Nanobody variants against phosphoribosyl-AMP cyclohydrolase

A surface made mostly of loops offers a binder an awkward mixture of exposed backbone, flexible charged side chains and scattered rings, and any polar group buried there needs a partner to replace water. This was the problem posed by a site on phosphoribosyl-AMP cyclohydrolase from Alphaproteobacteria. All structures and binding effects described here were predicted, and none was measured.

Target sequence: MDEARDKGLALNPKYDRDGLITAVVTDADSGELLMVAHMNAKALQLTRDTGLAHFWSRSRQSLWKKGETSGHMLKVRDLRIDCDQDAVWVKAVPAGPACHTGARSCFFRRIGPEGLTPVDAAG

Starting nanobody: QVQLQESGGGLVQPGGSLRLSCAASGFTSSFYPMSWVRQAPGEGREWVSSIIISQGNTYYADSVKGRFTIARDNVKNTLYLLMDSLKSDDTAVYYCARQDDDYEGASWGQGTQVTVSS

Structure prediction before any mutation:
């Protein structure tokens, strides 16, 4: 079972006990890490079928389409899965800031010895 | 607890202009986008425009770019959508929405009807 998942060519995601896998989103052109979220099986299916990133919100217990309200869609250019199929890599073209704060990336703060400092987003 | 009320819709001829207003109350944060989203009869909802109030950045769907302008009056706490060069395809109920979490969840108004017909 695990060997077929690790070496086979069938899409057989290894969902955790909540039915989720990790989704890592990068900018398809620059490679910049934009955000990390989760997908259940339906979110992955919708992402594949529409070419627009869909996720599962643990706090809302519901599907969400990135950009549905804000317009800041993530258009999928490439979708990959890791070796044991428990994480997906979304290479996306963002239509706007990936972070609801307006930042280009949700990783806009550096962890330092005295707390957090902002990363300069160059406007 | 966010309350949104749209106004300014109506009947207009092709090529005409309208200004929609969205009065907002109960705000908790300026980080989340405010948006206009429209729904034509028998269709799904279509995102139109957004503004990130704290930064002033504005975003538009390709179908309205160059014709619509989103703006906010901070004193009146009112969101506007200035619509120029209206086309029959713009006929829809226009909703004001304020995103209230990281997951595209939103508070919605009741909508205002825009009808573009000769």

Residues were numbered sequentially along each chain, without an antibody numbering scheme. Every edit was made in the nanobody, and each design was compared with the baseline, the best sequence up to that point.

The first design, Y59Q+E104Q, ranked lower than the start. Binder Y59 in CDR2 had rested against target H72 and P97, while E104 in CDR3 had hydrogen-bonded to the target backbone from G67 to S70. Losing the ring or the charge could have been responsible, but the variant had no reliable pose to examine.

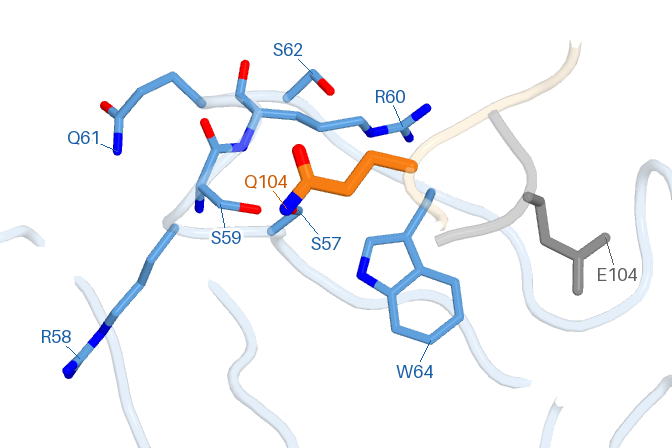
E104Q overlaid on the baseline pose, with the old side chain gray, the new one orange and target residues, including S57, R60 and W64, blue. Each close-up shows one of several predicted models, with close polar atoms joined by dashes; a bond that most other predictions lack is treated as absent in the text.

For D101S+A106G, the predicted effect was negative. Binder D101 had formed a salt bridge with target R60, which serine cannot make, whereas A106 had only grazed target T69. The complex could not be modelled with confidence, and the start remained the baseline.

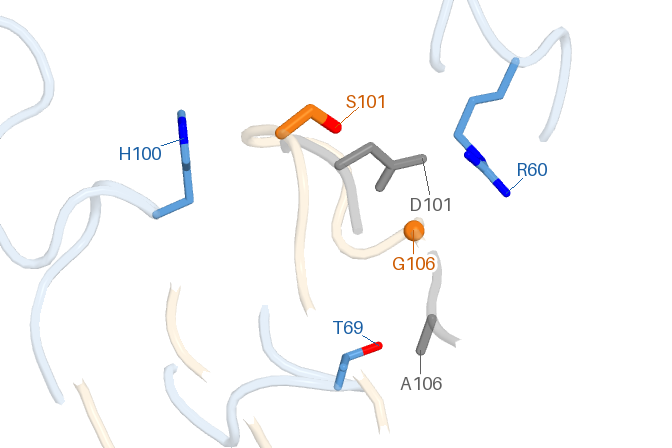
D101S+A106G beside target R60, T69 and H100.

P33S+Y103R+E104G ranked higher and became the baseline. Binder Y103 had packed against target S57, R60 and W64; arginine kept the W64 contact and hydrogen-bonded to the backbone of target V36. Binder S33 gave up proline's packing on target S70, and G104 lost the glutamate's hydrogen bonds, but binder Q99 and D102 gained contacts with target H100. Arginine's reach may have helped offset the losses, although no edit was isolated.

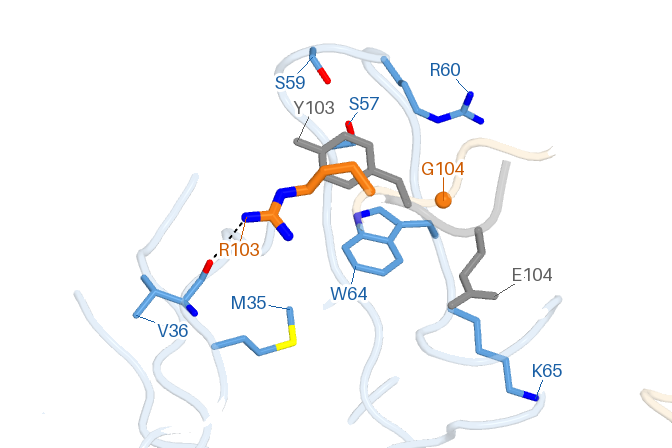
Y103R+E104G near target V36, S57, R60 and W64.

F31Y+I52L+R103G ranked far lower and gave no dependable pose. Binder F31 had only brushed target H100, and I52 had lain against target G102. Both edits there were conservative, so removing the arginine that reached target V36 and W64 seemed the likeliest cause.

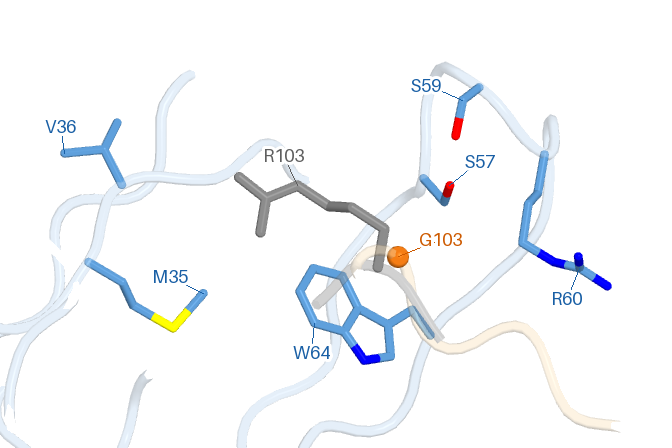
R103G with target V36, R60 and W64.

The predicted effect of Q55N+R103G+G104E was strongly negative. This design shortened binder Q55, which had touched target G102, and again removed the arginine. Restoring glutamate at 104 did not make up for the other edits, and its contacts were unknown because the pose was uncertain.

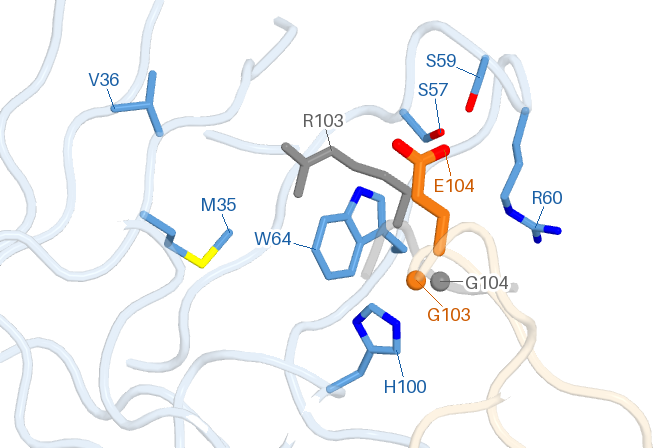
R103G+G104E overlaid on the baseline pose near target V36, R60 and W64.

With F31T+D102W, the nanobody ranked far lower and could not be placed reliably. Binder D102 had packed against target C99 and H100 and hydrogen-bonded to the histidine's side chain and backbone. A bulky indole probably suited this polar spot poorly, though the loss of binder F31's light contact may also have mattered.

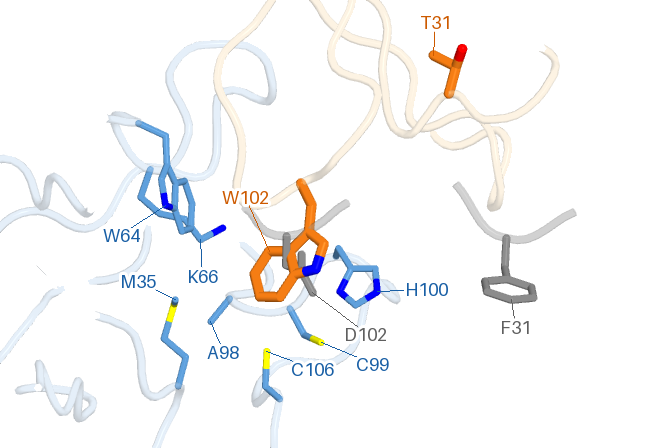
F31T+D102W among target W64, K66, C99 and H100.

S50Y+G105L had a strongly negative predicted effect. Binder S50 had hydrogen-bonded to the backbone of target S70, and G105 had scarcely reached target R60. Enlarging these small residues may have crowded the interface, but no trustworthy pose was available to confirm it.

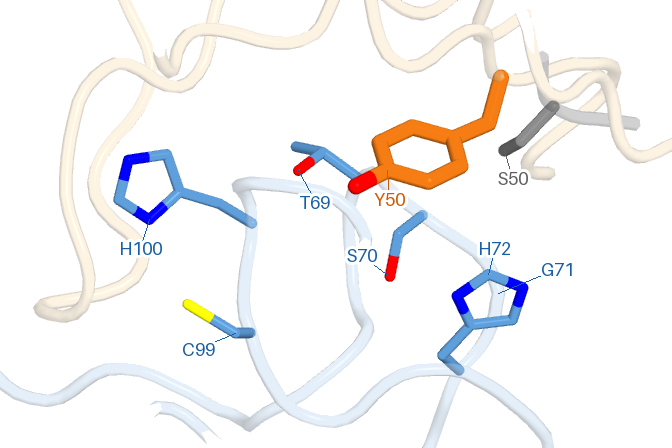
S50Y beside target T69, S70, G71 and H72.

S54N+Q55L ranked about level with the baseline and was not carried forward. Asparagine preserved serine's hydrogen bond to the backbone of target T101, and leucine lay against target G102 as glutamine had. The matching contacts were consistent with the neutral outcome.

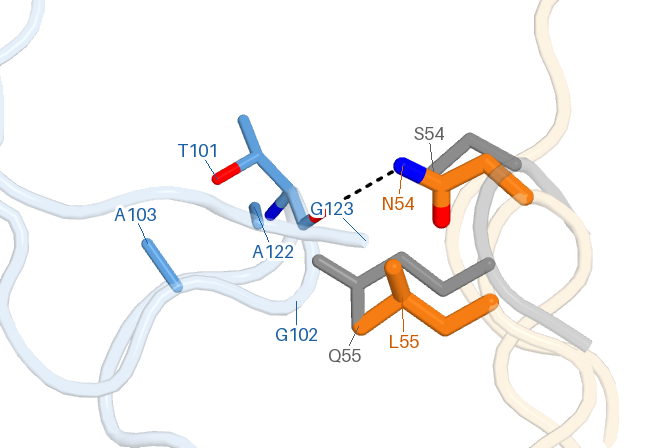
S54N+Q55L near target T101, G102 and A103.

The design Y32L+D101E+D102T ranked lower. Binder L32 packed on target H100 and T101, improving on tyrosine's faint contact, while position 101 stayed peripheral. However, binder T102 lost aspartate's hydrogen bonds to target H100, and I52 left target G102. These losses apparently outweighed the added packing.

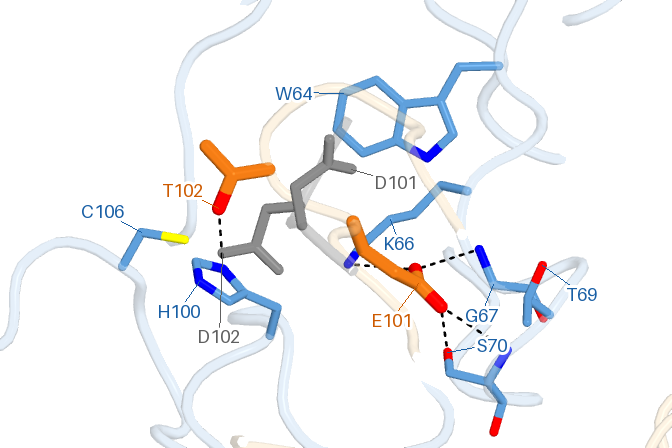
D101E+D102T with target W64, K66 and H100.

For Y59W+Q99V, the predicted effect was positive, and both edits entered the baseline. Tryptophan covered target H72 and P97, as tyrosine had. Valine exchanged glutamine's contact with target H100 for packing on T69 and S70, while binder R103 lost its contact with target W64. The broader ring, the compact nonpolar valine or both may have improved the fit.

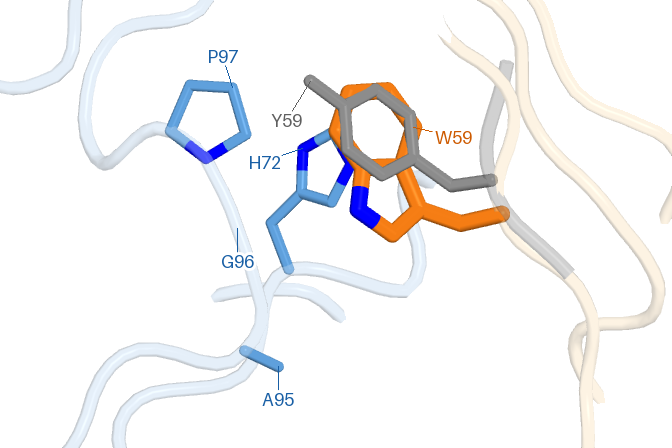
Y59W beside target H72, A95, G96 and P97.

Q55F+D101Q+A106T ranked far lower, with no credible pose. In the new baseline, binder Q55 had hydrogen-bonded to the backbone of target G102, D101 had paired with target R60, and A106 had skimmed target T69. Phenylalanine could not supply that hydrogen bond, nor glutamine that salt bridge, which may explain the drop.

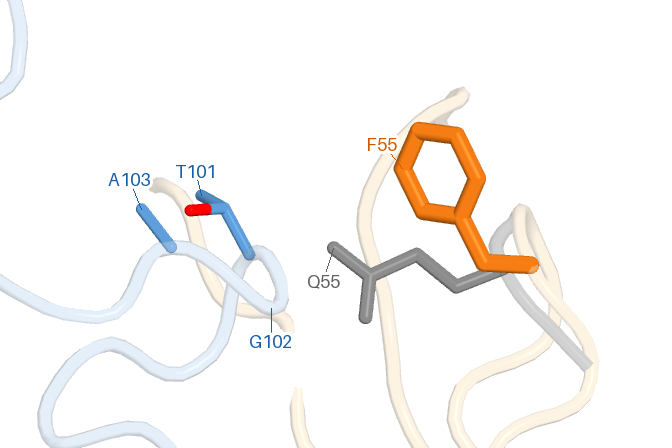
Q55F overlaid on the baseline pose near target T101, G102 and A103.

W59L+R103Q produced a strongly negative predicted effect. Leucine retained target H72 but lost P97. Glutamine traded arginine's bond to target V36 for contacts with S57, R60 and W64. Elsewhere, binder Y32 gained contacts, but D102 lost a hydrogen bond to target H100. The new interactions seemed a poor exchange for the old.

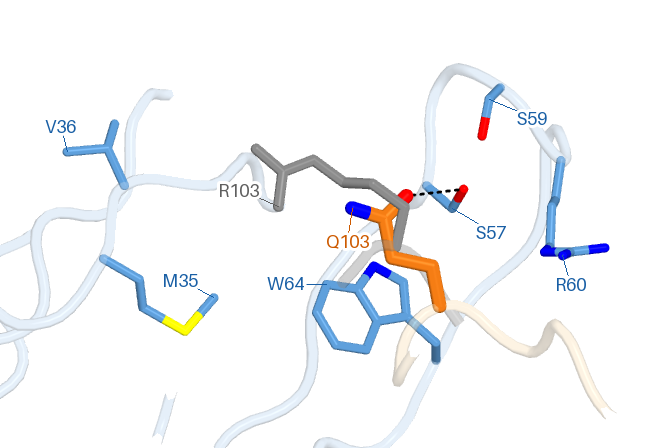
R103Q among target V36, S57, R60 and W64.

S33P+G104E ranked higher and was adopted as the baseline. Both positions had made only marginal contact. Proline now packed against target S70 and H72, while glutamate formed a salt bridge with target K66 and hydrogen-bonded to the backbone from G67 to S70. Such a loop can cradle a carboxylate with its amide groups. Binder R103 settled against target S57 and W64, and D102 gave up its own salt bridge with target K66. Unlike the earlier design containing G104E, this one retained the arginine.

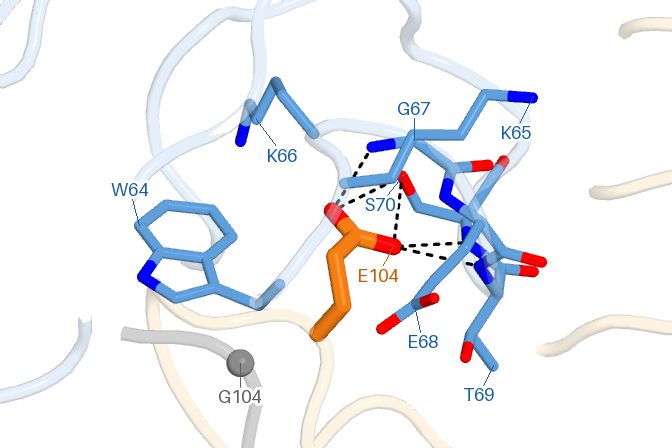
G104E beside the target segment from W64 to S70.

The predicted effect of W59Y+R103G was strongly negative. Binder W59 had by then also contacted target G96 and hydrogen-bonded to the backbone of A95; tyrosine kept only target H72 and P97. Glycine lost arginine's packing on target S57 and W64, and binder P33 lost its packing too, suggesting a wider loosening.

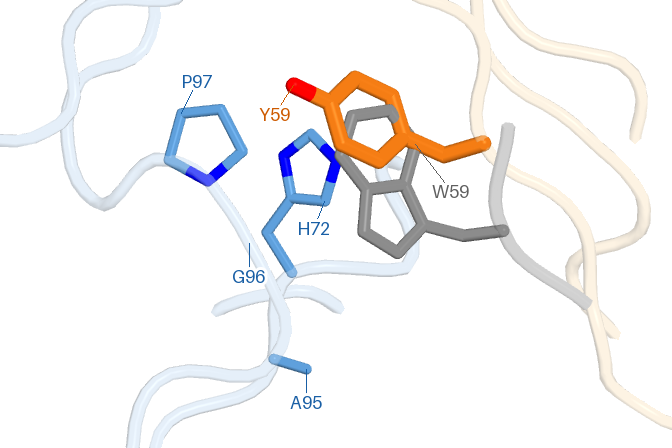
W59Y with target H72, A95, G96 and P97.

W59I+E104S ranked far lower, and its binding mode was unresolved. Isoleucine lacked the flat ring and hydrogen-bond donor of tryptophan. Serine lacked the reach and charge with which glutamate had engaged target K66 and the adjoining backbone. Either loss could have contributed.

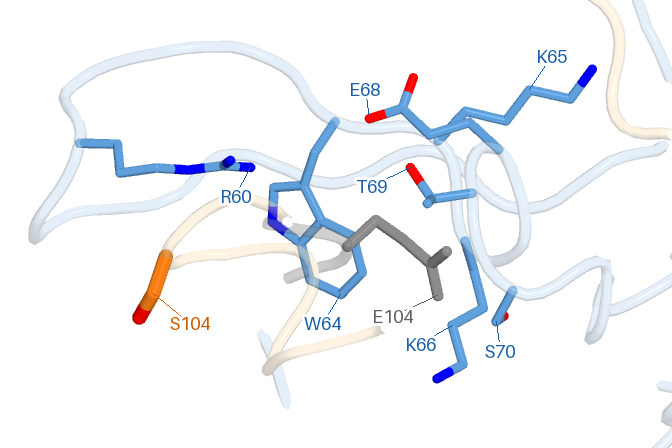
E104S overlaid on the baseline pose near target W64, K66, T69 and S70.

P33H+Q55W ranked far below the baseline. Histidine kept proline's contact with target S70 but not H72, and tryptophan replaced the hydrogen bond to target G102 with packing. Binder W59 also lost target A95 and G96, so the larger side chains may have shifted the interface.

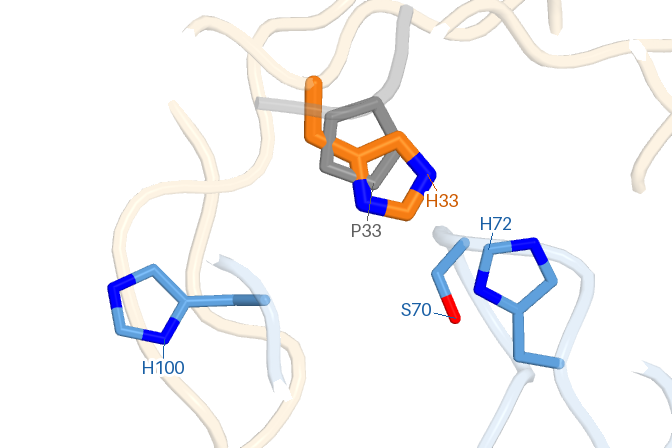
P33H near target S70, H72 and H100.

The best design overall was the baseline reached with S33P+G104E. It differed from the start by Y59W+Q99V+Y103R, ranked far higher, and had a confidently predicted interface.

Final nanobody: QVQLQESGGGLVQPGGSLRLSCAASGFTSSFYPMSWVRQAPGEGREWVSSIIISQGNTWYADSVKGRFTIARDNVKNTLYLLMDSLKSDDTAVYYCARVDDDREGASWGQGTQVTVSS

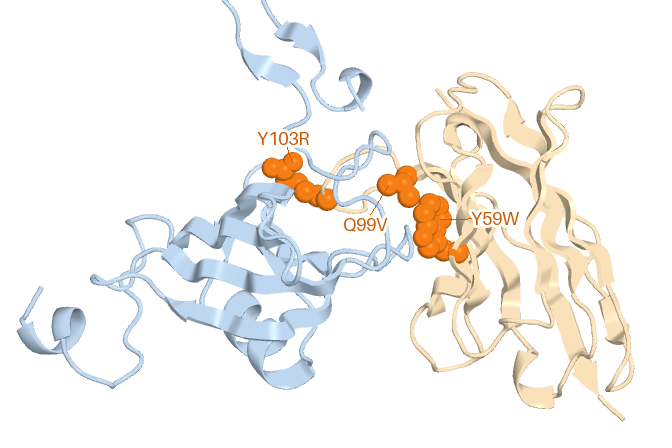
The final complex, with the target pale blue, the binder pale orange and the side chains of Y59W+Q99V+Y103R as orange spheres.

The predictions favored a binder with tryptophan at 59 to span target H72 and A95 to P97, compact valine at 99 against target T69 and S70, and long arginine at 103 along target S57 and W64. They also favored proline at 33, against target S70 and H72, together with glutamate at 104 for the target's K66 to S70 loop, although that pair was not indispensable. Aspartate at binder 102 beside target H100 and a small serine at binder 50 appeared worth keeping, while positions 54 and 55 tolerated modest change. Because edits always came in groups, these preferences remained inferences. The designs to avoid were those with glycine or glutamine at 103, a nonaromatic residue at 59, replacements for the aspartates at 101 and 102, or bulky rings at 50 and 55.